# A helical minibinder against an archaeal acyltransferase

The starting design was a 71-residue minibinder, and its target was an acyltransferase from Archaea, possibly a single domain of it.

Target sequence: MITRIILSPIYALKALWNSIGSFCRVRFYKYSGVAIGKKVFISPKAYIDRSKPGMIAIGNNCMITRGVTILCHSDAKQGGKMKLWGEREYGKVRIGNNVFLGVNSVVMPGVTIGDNVIIGAMSLVTKDIPANCLAYGIPAKKVKPLKEVLKK

Starting binder sequence: GLDIFDPSLSEEERRKRLLEFLKENGYTAAYAAFKGAPGMSKEDMKDFLRDLAAMEDDPKMRERLYKLADS

Modelled complex:
């Protein structure tokens, strides 16, 4: 009896904690120099690159789900041996409004994702994605217009 | 019907049930995002359901999502 009563309040507390967590994460990223609009969810298991302020902008009504990685820098010019601290390259990332970044997707430096875009899970976004579409793959490509995804 | 994480399920059957759940409950963006993707681990599915719960405004659905993820 007591166990069942305790479990119900535990889920309510978990829901509150996770909502506070996302709100705090958004504020933390904003303070760190990431531009973020209204009604944005950032999963606790997402990573948004803060290596340089002002390099990443996220619009309104976006969902940055679990395992998503958004990068604004690259150290990839370092060769096979650990040649530490080669010149770091930066590329601005812009993510529009109403964007869903699917689980474990990666957004590379310099990419612009338009408004009303769904990025499929496990996608690698290396180039700009136009507005109003579903895109996925490695590398991510537009697959179909958003209207077709929403068709009833 | 919500035995998505029943240990006896194959990965293929688990994915099918997750997709059905997302479609039936109006999570159109999530459904589209997963439909074309390769499979994902049970743990990743559970963490995603926790992400959905954190964004869900309806307390009944939110509790349902957390219970499902913890099952």
């Amino acid at each position: 009896m007591i166990t069942r009563i305790i479990l119900s309040p535990i889920y309510a507390l978990k829901a509150l904690w996770n909502s506070i967590g996302s709100f705090c994460r958004v504020r933390f990223y904003k303070y760190s120099g990431v531009a973020i609009g209204k009604k944005v969810f950032i999963s606790p298991k997402a990573y948004i690159d803060r290596s340089k302020p002002g390099m990443i902008a996220i619009g309104n009504n976006c969902m940055i789900t679990r395992g998503v990685t958004i990068l604004c820098h690259s150290d990839a010019k370092q060769g096979g041996k650990m040649k530490l601290w080669g010149e770091r390259e930066y590329g601005k990332v812009r993510i529009g409004n109403n964007v869903f970044l699917g689980v474990n997707s990666v957004v590379m430096p310099g990419v612009t994702i338009g408004d009303n875009v769904i990025i499929g899970a496990m996608s690698l976004v290396t180039k700009d994605i136009p507005a109003n579409c579903l895109a996925y793959g490695i590398p991510a490509k537009k697959v179909k217009p958003l209207k077709e995804v929403l068709k009833k | 019907g919500l035995d998505i994480f029943d240990p006896s399920l194959s990965e293929e059957e688990r994915r099918k049930r997750l997709l059905e759940f997302l479609k039936e409950n109006g999570y159109t963006a999530a459904y589209a995002a997963f439909k074309g993707a390769p499979g994902m681990s049970k743990e990743d599915m559970k963490d995603f359901l926790r992400d959905l719960a954190a964004m869900e405004d309806d307390p009944k659905m939110r509790e349902r999502l957390y219970k499902l993820a913890d099952s």

All structures and binding effects described here were computed and await experimental testing.

The binder's second helix lay against target Phe100, Ile118 and Ala121, and the following loop reached target Met122. The third helix covered target Phe41, Met63 and Val103 and presented aspartates to target Lys45 and Arg66. The fourth ran along the target helix bearing Tyr11, Lys14, Ala15 and Asn18.

## 1. p.Asp47Glu and p.Asp51Asn

Taken together, p.Asp47Glu and p.Asp51Asn in the third helix were predicted to disfavor binding strongly relative to the starting design. Binder Asp47 had formed salt bridges with target Lys45 and Arg66, while Asp51 had touched target Phe41 and hydrogen-bonded to Ser43 and the Arg66 backbone. The variant could not be placed reliably, and the effects of lengthening one acid and neutralizing the other could not be separated.

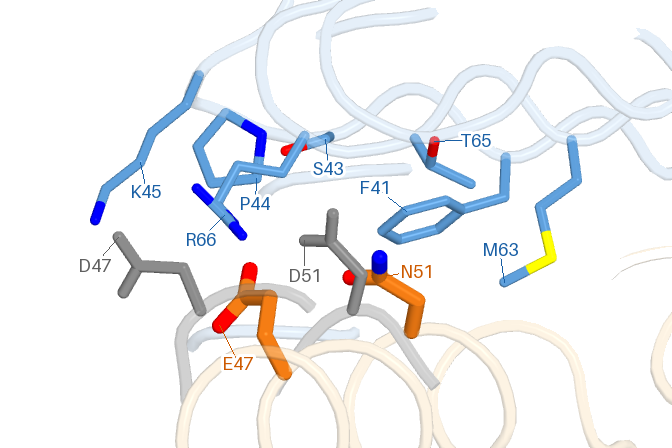
Changes p.Asp47Glu and p.Asp51Asn, with old side chains gray, new ones orange, and target residues including Ser43, Lys45 and Arg66 blue. The close-ups each come from a single predicted structure, whose polar contacts are dashed; the discussion ignores those that don't recur across predictions.

## 2. p.Phe48Leu and p.Glu63Gln

The variant with p.Phe48Leu and p.Glu63Gln was a stronger predicted binder than the starting design, and both changes were kept. In the third helix, Phe48 had contacted target Thr65, Phe100 and Val103; the smaller leucine retained only Val103. In the fourth, Gln63 kept glutamate's contact with target Tyr11, added Leu7, and hydrogen-bonded to the Ile6 and Ser8 backbone. Binder Asp44 also gained target Val103, while binder Phe34 lost Val103 and Ala121. This round could not assign the gain to either change.

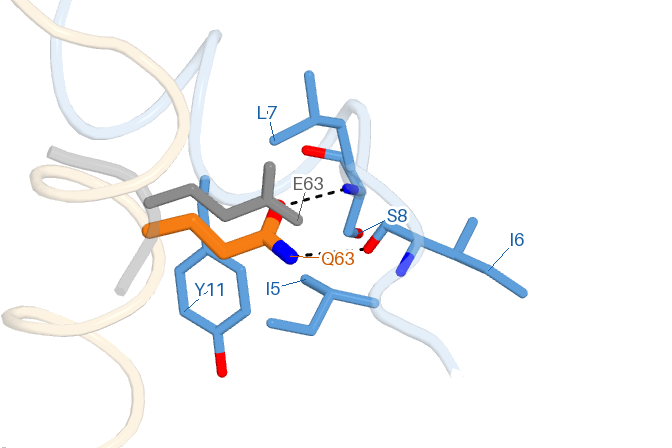
Change p.Glu63Gln with target Ile6, Leu7, Ser8 and Tyr11.

## 3. p.Thr28Glu

In the prediction, p.Thr28Glu rendered the binder much less potent than the best design so far. Thr28, in the second helix, had rested against target Leu150, and no dependable pose emerged with glutamate. A charge beside that nonpolar side chain may have been costly.

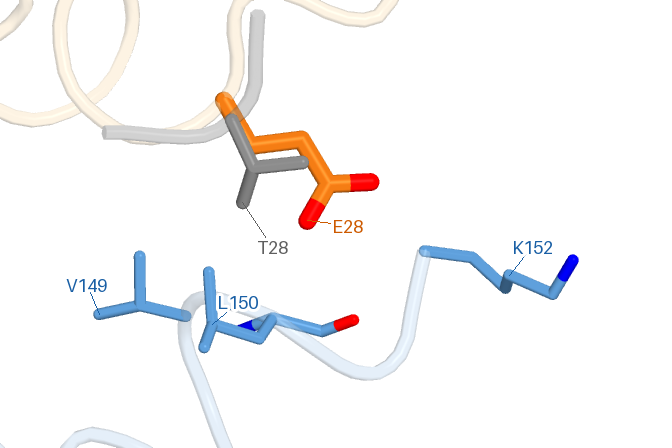
Change p.Thr28Glu with target Val149, Leu150 and Lys152.

## 4. p.Ala54Ser

Taken on its own, p.Ala54Ser was computed to disfavor binding strongly. Ala54, in the third helix, had lain against target Phe41, and the variant's placement was uncertain. A hydroxyl there may have had to shed water without finding a hydrogen-bond partner.

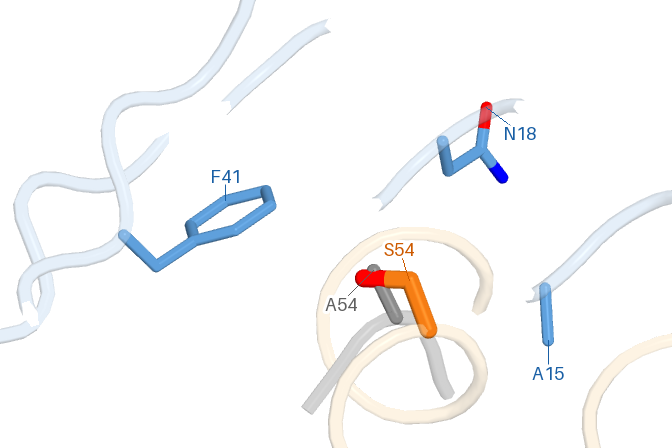
Change p.Ala54Ser with target Ala15, Asn18 and Phe41.

## 5. p.Asp44Thr

The p.Asp44Thr variant was a stronger predicted binder and became the best design so far. Asp44, in the third helix, had made a salt bridge with target Arg66, a hydrogen bond to Asn104 and a contact with Val103. Threonine gave up the salt bridge and the Asn104 bond, but hydrogen-bonded to Arg66 and nestled against both Arg66 and Val103. Binder Gln63 also gained packing against target Ser8. A hydroxyl paired with a methyl probably suited this partly nonpolar site better than a carboxylate.

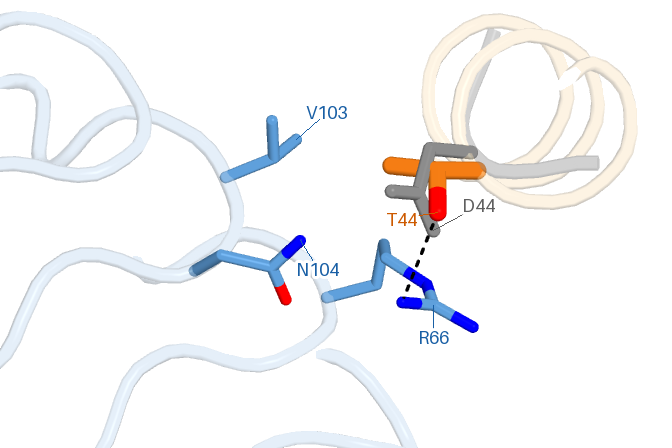
Change p.Asp44Thr with target Arg66, Val103 and Asn104.

## 6. p.Lys67Leu

The change p.Lys67Leu left the binder with much lower modelled potency. At this fourth-helix position, lysine and leucine both lay against target Tyr11, so the contacts did not explain the loss.

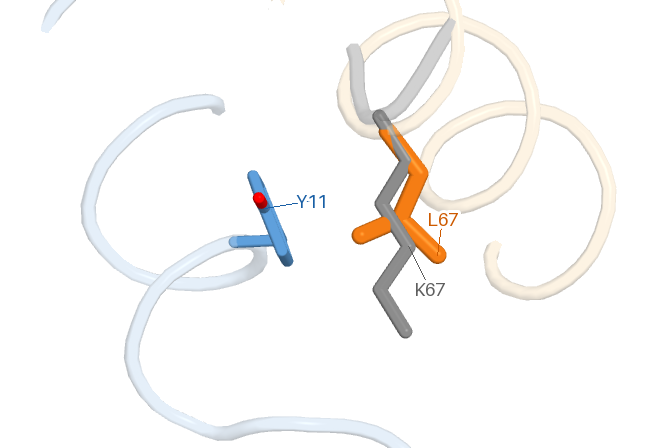
Change p.Lys67Leu with target Tyr11.

## 7. p.Ala33Leu

By itself, p.Ala33Leu was predicted to weaken binding greatly. Ala33, in the second helix, had fitted against target Phe100 and Gly120 and shared a backbone-to-backbone hydrogen bond with Ala121. No trustworthy arrangement was found for the variant. Such closely approaching backbones probably left no room for leucine.

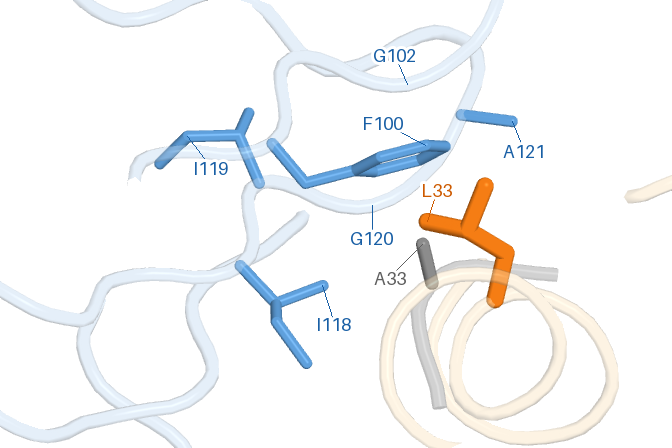
Change p.Ala33Leu with target Phe100, Gly120 and Ala121.

## 8. p.Gln63Ser

The p.Gln63Ser variant was a weaker computed binder than the best design so far. Serine still touched target Tyr11 but lost glutamine's hydrogen bonds to the Ile6 and Ser8 backbone and its packing against Leu7 and Ser8. Elsewhere, binder Pro59 lost target Leu7 and binder Thr44 lost its bond to Arg66, although binder Tyr66 gained packing against Asn18. Serine was apparently too short to reach the target loop.

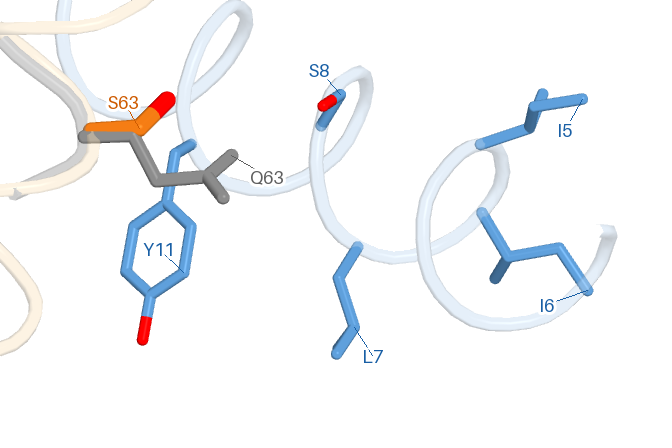
Change p.Gln63Ser with target Ile6, Leu7, Ser8 and Tyr11.

## 9. p.Ala32Arg

As modelled, p.Ala32Arg rendered the binder less potent. Ala32, in the second helix, had touched target Ile118. Arginine instead reached target Val149, contacting it and hydrogen-bonding to its backbone, but came close to Lys144. Repulsion between the positive charges may have outweighed the new contacts.

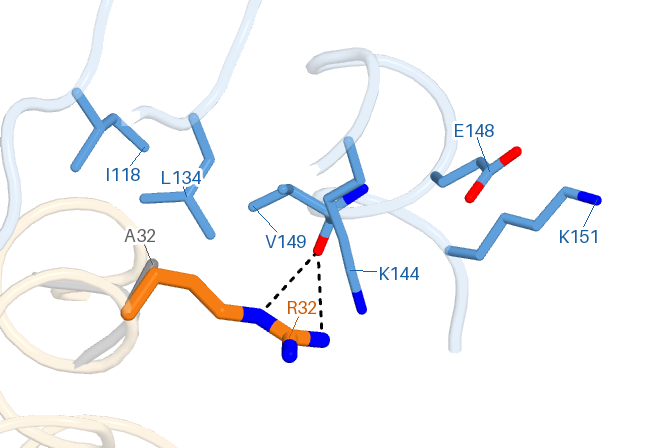
Change p.Ala32Arg with target Ile118, Lys144 and Val149.

## 10. p.Ala29Leu

Taken alone, p.Ala29Leu was expected to disfavor binding strongly. Like alanine, leucine contacted target Phe100 and Ile118 from the second helix. However, binder Ala30, Ala32 and Leu52 lost their respective contacts with target Phe100, Ile118 and Met63, suggesting that the added bulk propped the surfaces apart.

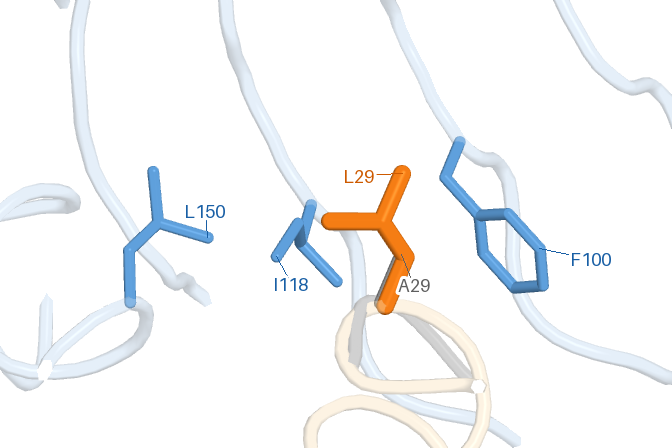
Change p.Ala29Leu with target Phe100, Ile118 and Leu150.

## 11. p.Gln63Glu

The p.Gln63Glu variant was about level with the best design so far in predicted binding, and glutamine stayed. Glutamate preserved the packing against target Leu7, Ser8 and Tyr11 and the Ser8 backbone bond. The bond to Ile6 disappeared, as did binder Ala32's contact with target Ile118. Reach therefore seemed to matter more than charge. This reversal also hinted that p.Phe48Leu had supplied the gain in round 2, although the background now included Thr44.

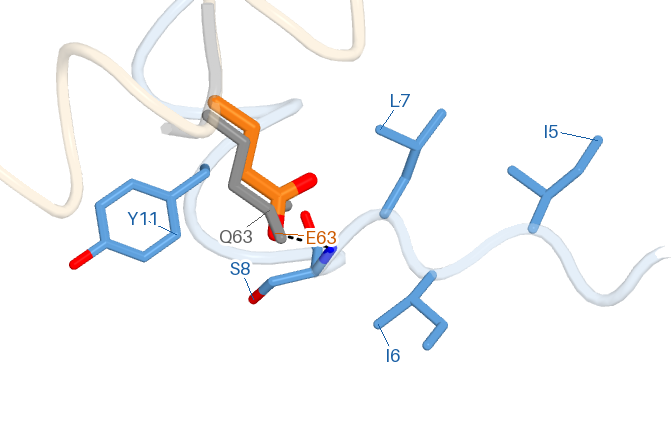
Change p.Gln63Glu with target Ile6, Leu7, Ser8 and Tyr11.

## 12. p.Tyr66Phe

The change p.Tyr66Phe lowered the binder's computed potency. This fourth-helix ring still lay across target Tyr11, Lys14 and Ala15, but without its hydroxyl it could not hydrogen-bond to Asn18. That missing bond was a plausible cause, though binder Thr44 also lost its bond to target Arg66.

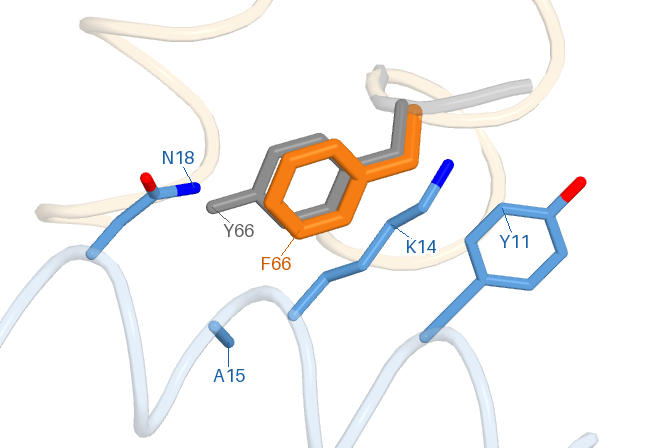
Change p.Tyr66Phe with target Tyr11, Lys14, Ala15 and Asn18.

## 13. p.Ala30Leu and p.Asp70Trp

In combination, p.Ala30Leu and p.Asp70Trp were predicted to impair binding severely. Ala30 in the second helix had touched target Phe100, and Asp70 in the fourth had formed a salt bridge with target Lys14. The variant yielded no reliable complex. Crowding, loss of the charge pair, or both could have been responsible.

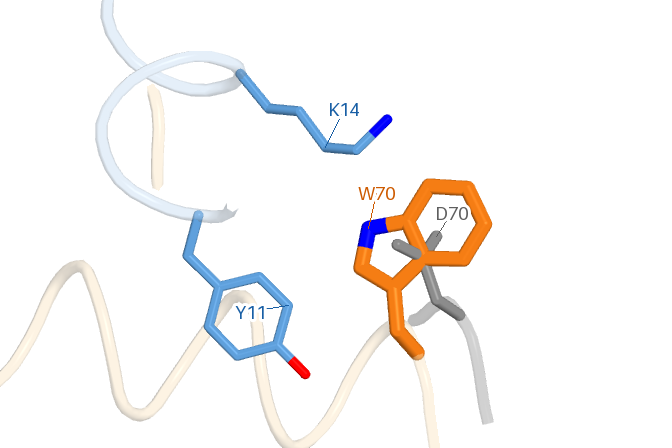
Change p.Asp70Trp with target Tyr11 and Lys14.

## 14. p.Lys60Val

The p.Lys60Val variant was essentially no different from the best design so far in modelled binding, and it was not kept. Lys60, in the fourth helix, had only grazed target Leu7, whereas valine settled against it. Any benefit may have been offset elsewhere, since binder Ala32 lost target Ile118 and binder Thr44 lost its hydrogen bond to target Arg66.

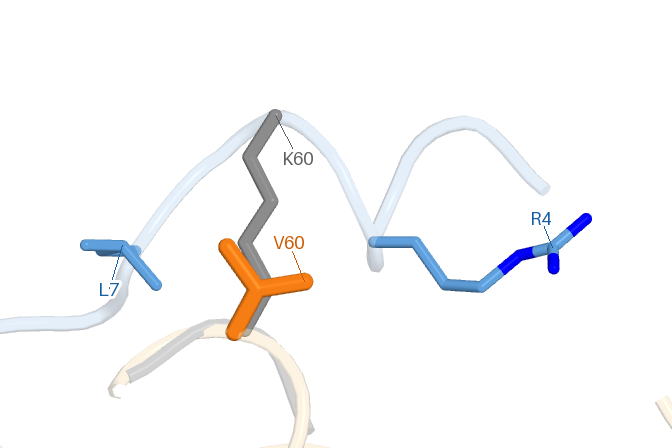
Change p.Lys60Val with target Arg4 and Leu7.

## 15. p.Gly36Pro

In the prediction, p.Gly36Pro rendered the binder more potent, and it was carried forward. Gly36, in the loop after the second helix, had scarcely reached target Tyr136, while proline packed against it. Proline rings often pair well with aromatic side chains, and a stiffer loop may also have helped.

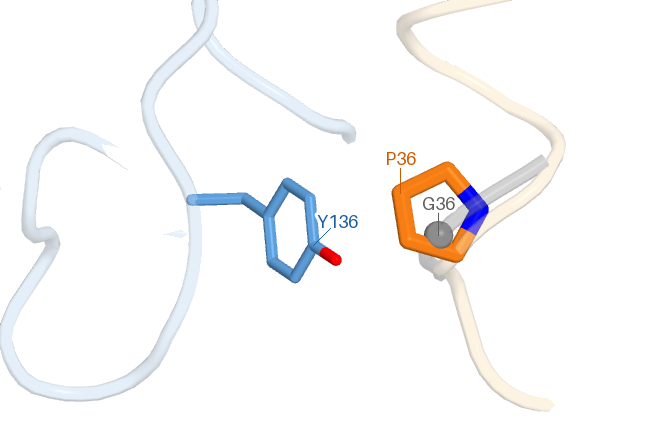
Change p.Gly36Pro with target Tyr136.

## 16. p.Asp47Glu

Taken on its own, p.Asp47Glu was computed to disfavor binding. Glutamate still touched target Lys45 and Arg66 but kept a salt bridge only with Lys45. The shorter aspartate apparently placed its charge to serve both. The larger loss in round 1 suggested an additional cost from p.Asp51Asn, although the backgrounds differed.

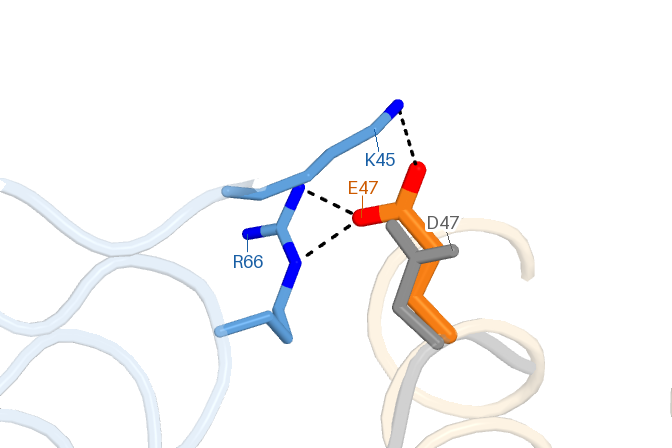
Change p.Asp47Glu with target Lys45 and Arg66.

## The final design

The best design overall carried p.Gly36Pro, p.Asp44Thr, p.Phe48Leu and p.Glu63Gln. It was predicted to bind far better than the starting design, with a confidently modelled interface.

Final binder sequence: GLDIFDPSLSEEERRKRLLEFLKENGYTAAYAAFKPAPGMSKETMKDLLRDLAAMEDDPKMRQRLYKLADS

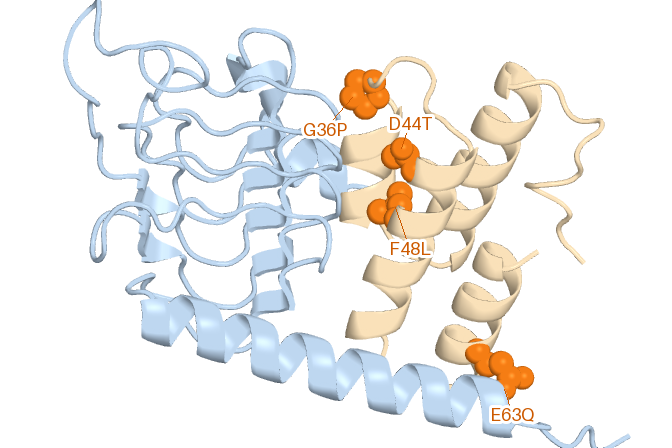
The final complex, with the target pale blue, the binder pale orange, and side chains that differ from the start as orange spheres.

## What this target wants from a binder

Against target Phe100, Ile118 and Ala121, the predictions favored a close-fitting helix with alanine at binder positions 29 and 33, followed by a loop proline at 36 against target Tyr136. Along the third helix they favored threonine at 44 between target Arg66 and Val103, aspartate at 47 for target Lys45 and Arg66, and alanine at 54 against target Phe41. Binder Ala30, Leu48, Asp51 and Asp70 also belonged to this interface, but none was tested alone.

On the fourth helix, the predictions favored glutamine or glutamate at 63, long enough to reach the target backbone at Ser8, and tyrosine at 66 to bond with target Asn18. Lysine was preferred to leucine at 67 for reasons that remained unclear.

The predictions argued against adding bulk at the close-fitting alanines, a negative charge beside target Leu150, a positive charge near target Lys144, or a hydroxyl at binder position 54. They also disfavored lengthening or trimming polar side chains in ways that cost them their partners.